# Minibinder design against Ornithodoros peptidyl-tRNA hydrolase

A phenylalanine on one of the target's helices marked this site on Ornithodoros peptidyl-tRNA hydrolase, lying between a small nonpolar patch and several acidic side chains. The starting binder was an arginine-rich, three-helix protein of 63 residues. All structures and binding effects described here were inferred by computation, not observed in experiments.

Target sequence: MDEERQAGDGEENPTEPVARPQKWTPNENYLKVLLGMGITRNAAIKALYYTGNQGPDFAAAWIFENNDTDIDAPFDLEDLDESDTEDDDAPEMYKMVFAVNTALDMGTGKIAAQVAHACIGLHRLLLQDESKYANMLVLWEEFGETKVALKANSADHLLELEQKAMSLGLPTYLVQDAGRTQIAPGSVTVLGIMGRIDIVDQVTGGLRLL

Starting binder: RSVRRKLRLFRRALVYVARNPGDPDGVRVAVVLFRRLKERYPGNPTFQVLERLYRRVMRRAAQ

Computed backbone of the complex, before any changes:
């Protein structure tokens, strides 16, 4: 096969009967799957090439076996999210917590409704940015959807907890009683927070159970 | 370490399948990685937790 210049030259004669080098391209569906698993484009293309473009399962098996032997490949499992420095003996655990404003003296039924509002509101917010929260949501859902209700002292206390949670990068949702209550700060009923258990505890670990 | 990287790859595959249960290619990847880890690291505590996740995710994907 004659090594012509790359297709970038654009000067090839497409109508000639002379055999042209066949440009290998990855199967786009297989590539999409591998990219969706956080594998770099270069590693995914390489794996598909060496495994004959037969499926993302063959390519993933190749990556599994060869991640220590790549000389120059940009593939690095660190591309899969390397902000995680935890021990590899256990997956990350998550919880959703609800700090309830006890100064409002809400009855049991109203507390239940307000916590439900917080849970739904926080969950909808997380789903709006699914790519950011996918790992947390999947692990939380599969390990029991842990939810904890906690006592807070006042609306100001909830606002302090919210600011602390935001400073730690935790998603939050603040509930106001919209039914019988105006937009006053005193109507703040429940703060929902979600995240890694150890980080959430930095915000709410001192609170007593409701 | 190499085991840690392999476990992370498997975890990411399981997350993908949970979010894309109708994608048979994602399911095939998760199965292949599970078999390799089960053969080589069956006693690894992190793998044992991920094995429980795998069984739940795969059951849902089969529905």
């Amino acid at each position: 096969m004659d090594e012509e210049r790359q297709a970038g030259d654009g000067e090839e004669n497409p109508t000639e009967p002379v055999a042209r080098p066949q440009k290998w391209t990855p199967n786009e569906n297989y590539l999409k799957v591998l990219l969706g698993m956080g594998i770099t484009r270069n590693a995914a293309i390489k794996a598909l090439y060496y495994t004959g473009n037969q499926g993302p399962d063959f390519a993933a098996a190749w990556i599994f076996e060869n991640n220590d032997t790549d000389i120059d490949a940009p593939f690095d499992l660190e591309d899969l999210d390397e902000s995680d420095t935890e021990d590899d003996d256990a997956p990350e655990m998550y919880k959703m917590v609800f700090a309830v404003n006890t100064a409002l003296d809400m009855g049991t039924g109203k507390i239940a409704a307000q916590v439900a509002h917080a849970c739904i509101g926080l969950h909808r917010l997380l789903l709006q940015d699914e790519s950011k929260y996918a790992n947390m949501l999947v692990l939380w859902e599969e390990f029991g959807e842990t939810k904890v209700a906690l006592k807070a002292n006042s609306a100001d206390h909830l606002l302090e907890l919210e600011q602390k949670a935001m400073s730690l990068g935790l998603p939050t949702y603040l509930v106001q009683d919209a039914g019988r209550t105006q937009i006053a700060p005193g109507s703040v009923t429940v703060l929902g927070i979600m995240g890694r258990i150890d980080i959430v505890d930095q915000v709410t670990g001192g609170l007593r159970l409701l | 370490r190499s085991v840690r990287r392999k476990l992370r790859l498997f975890r990411r595959a399981l997350v993908y399948v949970a979010r894309n249960p109708g994608d048979p290619d994602g399911v095939r990847v998760a199965v292949v990685l599970f078999r390799r880890l089960k053969e080589r690291y069956p006693g690894n505590p992190t793998f044992q937790v991920l094995e429980r996740l795998y069984r739940r995710v795969m059951r849902r994907a089969a529905q």

In the starting model, binder K6, L33, R36 and L37 surrounded that phenylalanine, target F64. Binder V29 sat against target M37, P56, D57 and A60, while parts of binder helices 1 and 3 reached target V138 and E142. Each mutant was built on the running best and compared with it.

## Helix 1 and the charged rim

K6R increased predicted affinity. In binder helix 1, the lysine had rested against target F64. The arginine kept that contact and added a hydrogen bond to the F64 backbone, plausibly through its longer reach and extra donor groups. Binder R40 also gained contact with target F64, and binder L53 with target L139 and F143. This mutant became the running best.

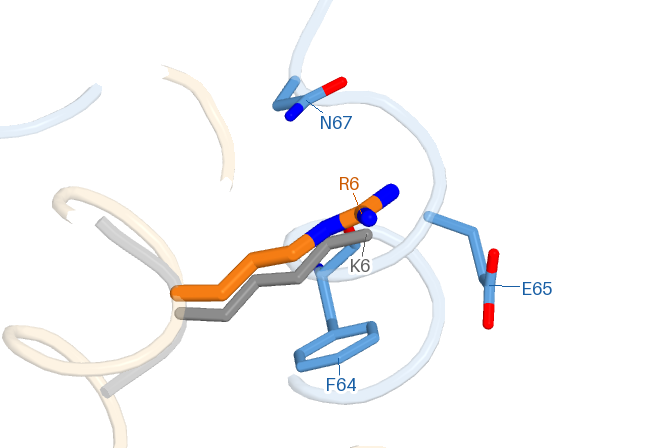
Binder change K6R near target F64, E65 and N67, with the old side chain in gray, the new one in orange and target residues in blue. Only one of the repeated predictions is pictured each time, with dashes for its possible hydrogen bonds; the text goes by what most predictions agree on, which may be fewer bonds.

R4E left computed binding about the same. This helix 1 arginine had only grazed target D88 and D89, and the glutamate found no lasting partner, which may explain why reversing the charge mattered so little. Binder R5 gained a salt bridge to target D72, while binder V15, A18 and V49 lost contacts. The change was not kept.

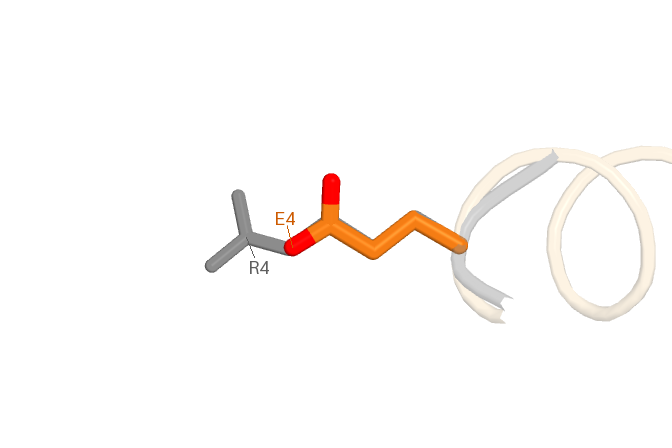
Binder change R4E, with the old binder laid onto the new pose and no target residue near enough to draw.

R6T/R60Y was far inferior by the score and was discarded. Threonine at binder position 6 still touched target F64 but lacked the backbone hydrogen bond. In helix 3, binder R60 had formed a salt bridge with target E142, whereas the tyrosine lay against target A134 and N135. The binder moved, and its R11, A18 and V49 lost contacts. Either change could have been responsible.

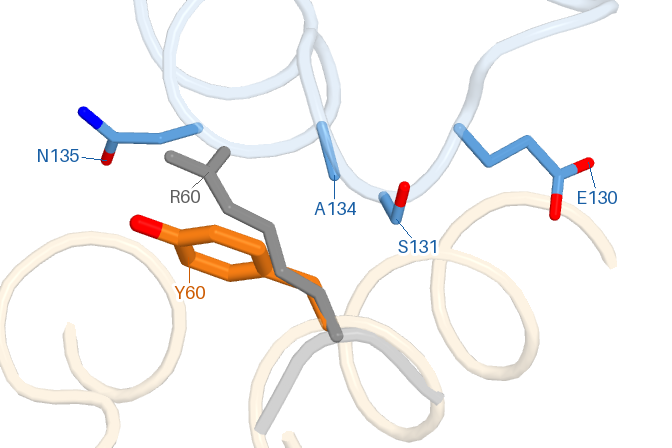
Binder change R60Y near target E130, S131, A134 and N135, with the old binder laid onto the new pose.

## Helix 2 and the contacts flanking it

V29M/R40K sharply decreased predicted affinity and was not kept. Both positions lay in binder helix 2: V29 had nestled among target M37, P56, D57 and A60, and R40 had touched target F64 and paired with E65. The mutant could not be placed reliably, so its contacts were unknown. Methionine may have been too long for the valine's niche, although the lysine could also have contributed.

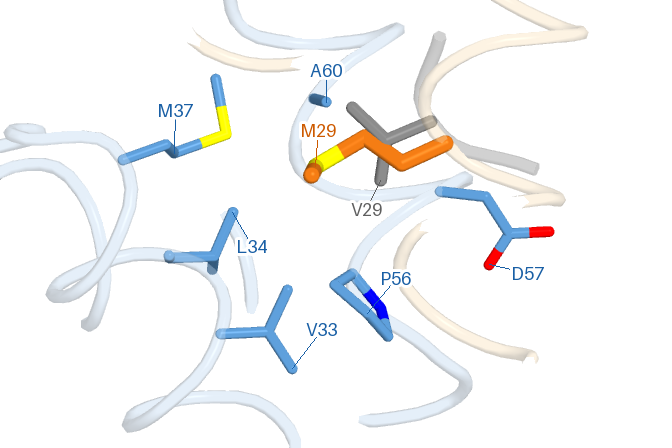
Binder change V29M near target V33, L34, M37, P56, D57 and A60.

V29K/L53V was predicted to be severely damaging and was dropped. Again, no dependable binding arrangement emerged. Lysine would have put a long, charged side chain into the largely nonpolar niche of binder V29. Valine would have shortened binder L53, which had reached from helix 3 to target L139, E142 and F143. Both were plausible causes.

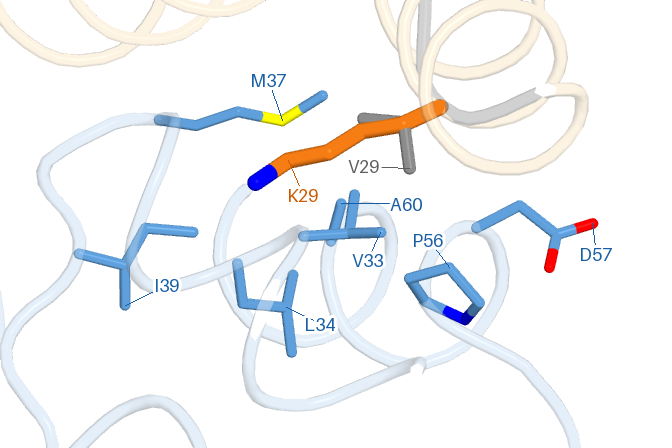
Binder change V29K laid onto the earlier design's pose, with target V33, L34, M37, I39, P56, D57 and A60.

R60Q was predicted to be tolerated, with no gain, and the running best stood. The glutamine gave up the salt bridge to target E142 and made no persistent contact. The binder shifted, and its V15, A18 and V49 lost contacts. That salt bridge therefore appeared dispensable, suggesting that R6T/R60Y had suffered from the threonine, the tyrosine or their combination.

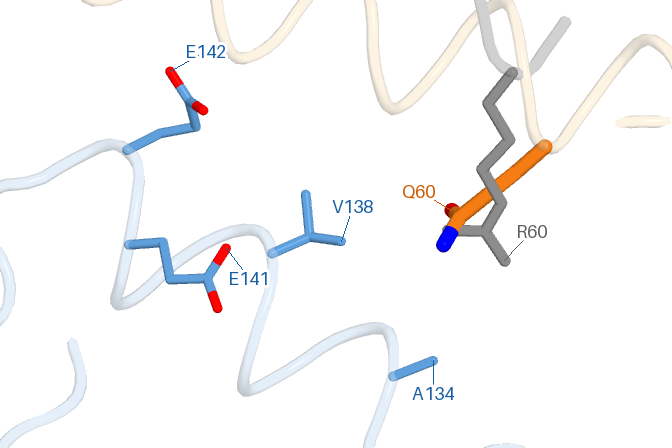
Binder change R60Q near target A134, V138, E141 and E142.

With R5A/L33N, computed binding went down steeply, and neither change was kept. Binder R5 in helix 1 had touched target N67, and binder L33 in helix 2 had covered target A60 and F64. The mutant's placement was too uncertain to read contacts from. A shorter, polar asparagine would suit that nonpolar surface poorly, but its effect was not separated from that of the alanine.

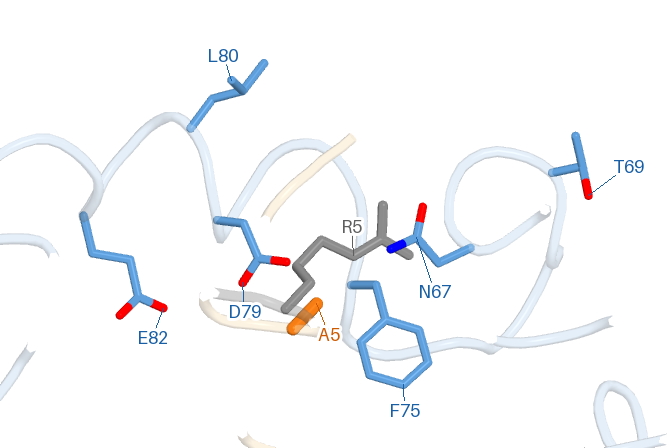
Binder change R5A near target N67, T69, F75, D79, L80 and E82.

The predicted effect of R19F/V29M was strongly negative, and the mutant was set aside. It could not be positioned with confidence. Phenylalanine in helix 1 could not reproduce the salt bridge from binder R19 to target E130, and methionine again replaced the compact valine beside target M37. Two poor mutants sharing V29M cast suspicion on that change, though neither tested it alone.

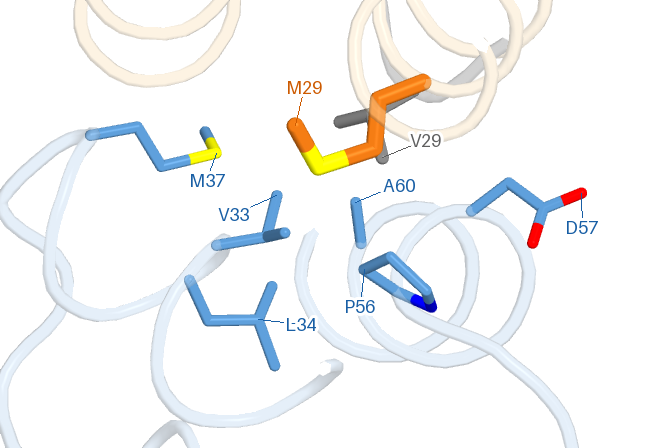
Binder change V29M near target V33, L34, M37, P56, D57 and A60.

## Contacts with target residues 127–143 and the F64 patch

R11K made no appreciable difference to predicted affinity and was not adopted. In binder helix 1, the arginine had formed a salt bridge with target D88 and a hydrogen bond with N135. The lysine paired with target E92 instead. This acidic region apparently offered a positive side chain alternative partners.

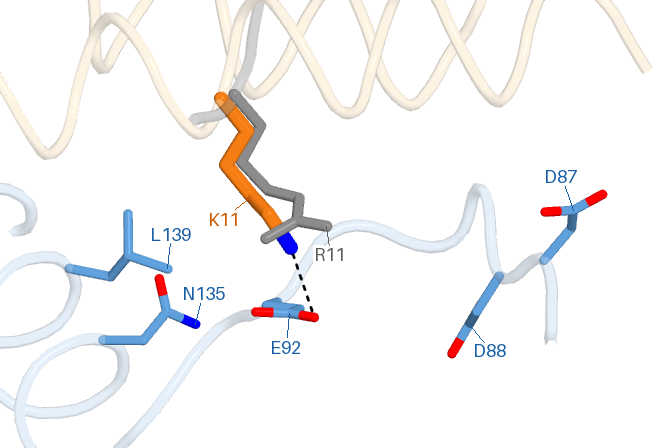
Binder change R11K near target D87, D88, E92, N135 and L139.

For R19H/L33E, predicted affinity decreased greatly, so the running best stayed. The model gave no trustworthy placement. Histidine, shorter and mostly uncharged, was an unlikely substitute for binder R19 in its salt bridge to target E130. Glutamate at binder position 33 would have brought a negative charge against nonpolar A60 and F64 on an already acidic target.

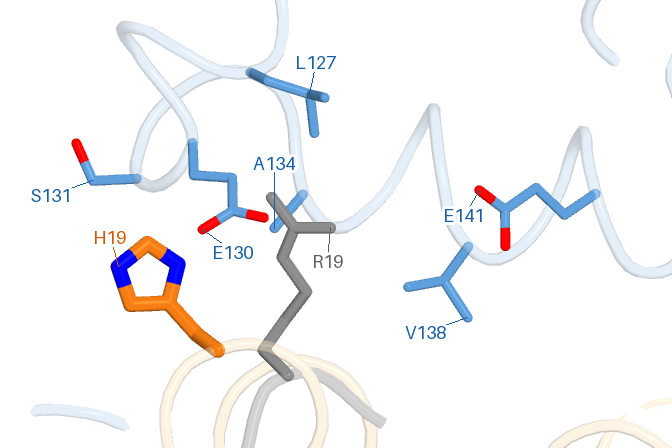
Binder change R19H near target L127, E130, S131, A134, V138 and E141.

L33F/R56Y was about level by the score and was not carried forward. Phenylalanine covered target A60 and F64, as the leucine had. In helix 3, binder R56 had touched target E142 and hydrogen-bonded to its backbone. The tyrosine instead bonded to the backbone of target L127 and leaned on L127 and E130. As the binder moved, its L53 gained contact with target V138, its V15 and A18 lost that residue, and its V29 lost target D57. These exchanges may have balanced out.

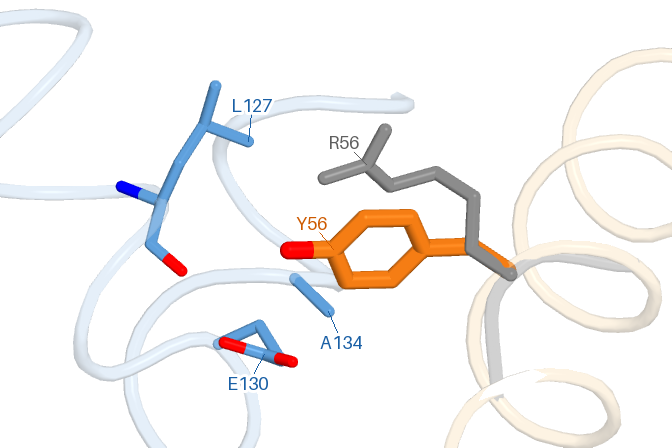
Binder change R56Y near target L127, E130 and A134, with the old binder laid onto the new pose.

V15F/R36L was predicted to be advantageous. In binder helix 1, V15 had touched target V138, whereas the larger phenylalanine reached target L139 and F143. In helix 2, binder R36 had lain against target F64 and formed a salt bridge with E65; the leucine gave up that bridge and covered A61 and F64. The binder repositioned, losing the hydrogen bond from its R11 to target N135 and the contacts of its A18 with V138 and its R40 with F64. Better burial of nonpolar surface probably outweighed these losses, but neither change could be credited alone. Both joined K6R in the running best.

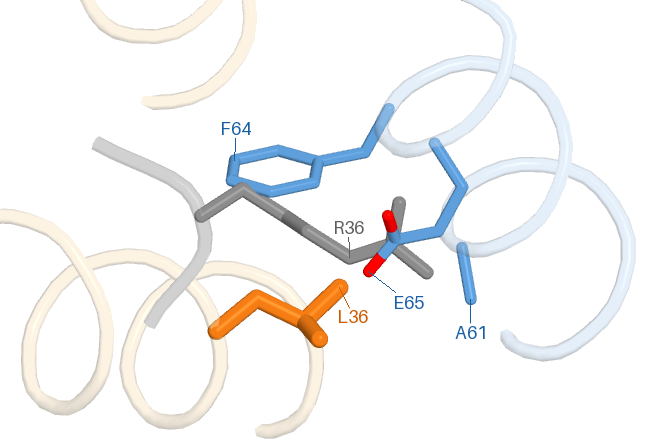
Binder change R36L near target A61, F64 and E65.

## Helix 3 and the surface around target A60

P45R had an essentially neutral predicted effect and was not retained. The proline in binder helix 3 had made no stable contact, and the arginine merely brushed target D87. The binder shifted, its R4 touching target E82 and its R8 forming a salt bridge with target D76. These additional peripheral contacts apparently brought no net benefit.

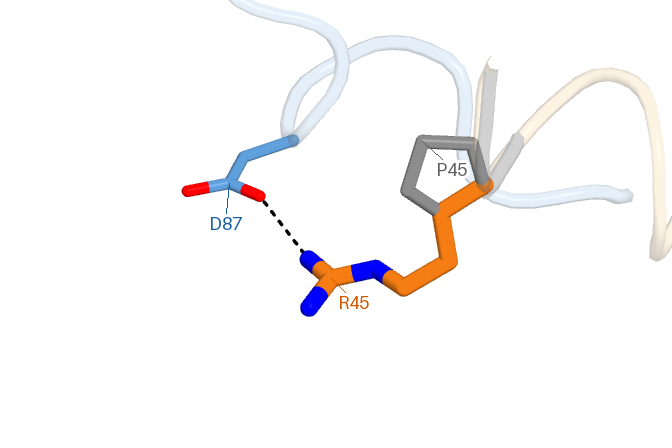
Binder change P45R near target D87, with the old binder laid onto the new pose.

Computed binding fell a long way with L33Q/R60A, which was discarded. Binder L33 had covered target A60 and F64, but the glutamine only skimmed A60, and the binder was displaced. Binder R60 had by then only grazed target E130 and A134, and the alanine held no contact. Since R60Q had been tolerated in an earlier background, the polar residue at position 33 was the likelier cause.

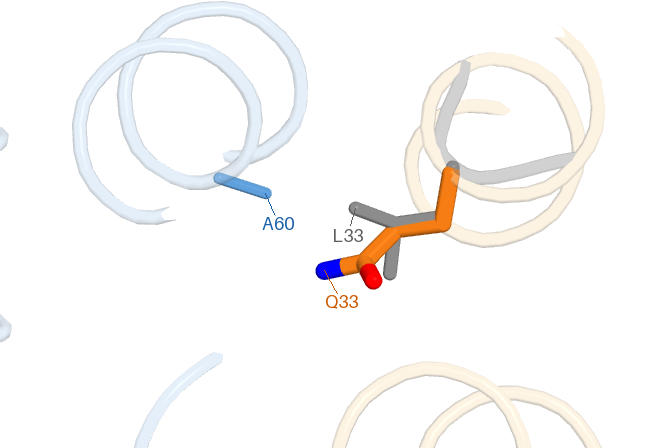
Binder change L33Q near target A60, with the old binder laid onto the new pose.

L33F on its own left predicted affinity roughly unchanged and was not kept. The ring preserved the leucine's contacts with target A60 and F64, suggesting that either large hydrophobic side chain could serve. The binder shifted, with its R5 gaining hydrogen bonds to the backbone of target I63 and N66 and its V29 losing target D57.

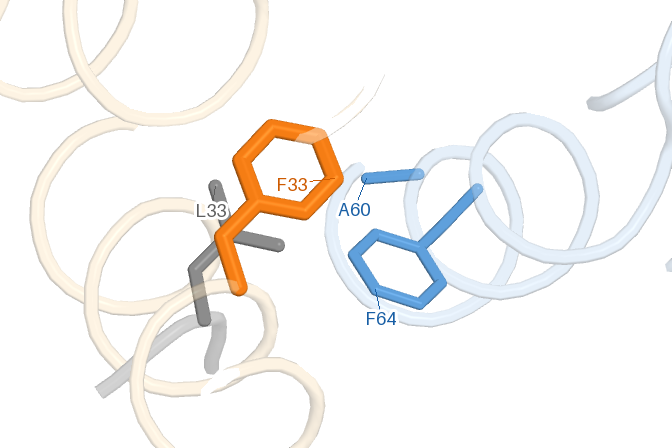
Binder change L33F near target A60 and F64.

## What the predictions favored at this site

The best design was K6R/V15F/R36L. It was far superior to the starting binder by the score, and its interface was predicted with confidence.

Final binder: RSVRRRLRLFRRALFYVARNPGDPDGVRVAVVLFRLLKERYPGNPTFQVLERLYRRVMRRAAQ

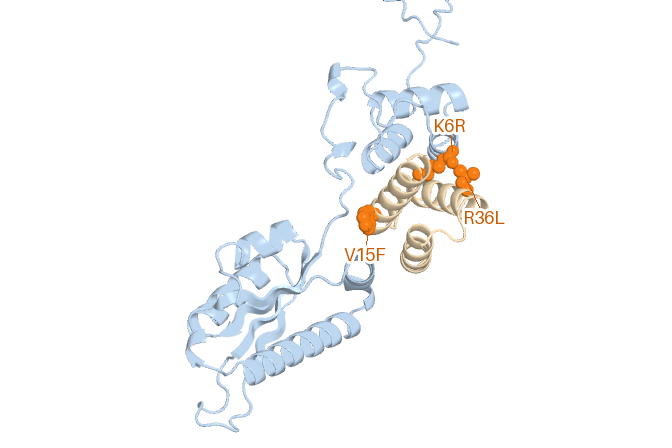
The whole final complex, with the target in pale blue, the binder in pale orange and side chains that differ from the start as orange spheres.

The predictions favored nonpolar cover for two target patches. Around target A60, A61 and F64, this came from leucine or phenylalanine at binder position 33, together with binder V32, L36 and L37. Binder V29 sat beside target M37, which was also contacted by binder R12, A13 and Y16. At target L139 and F143, the cover came from binder F15 and L53. The support for F15 and L36 applied only to the pair.

At the edges, the predictions favored arginine at binder position 6, where it reached the target F64 backbone. Binder R8, R40, R52 and R56 formed modelled salt bridges with target D72, E65, E142 and E141, respectively. Binder positions 4, 11, 45 and 60 each tolerated a substitution without predicted gain.

The predictions argued most consistently against polar or charged residues at binder position 33 and long side chains at position 29. Replacing binder R19 was also associated with large predicted losses, although always alongside a change at 29 or 33. All of these warnings came from double mutants, so the blame on any single change remained an inference.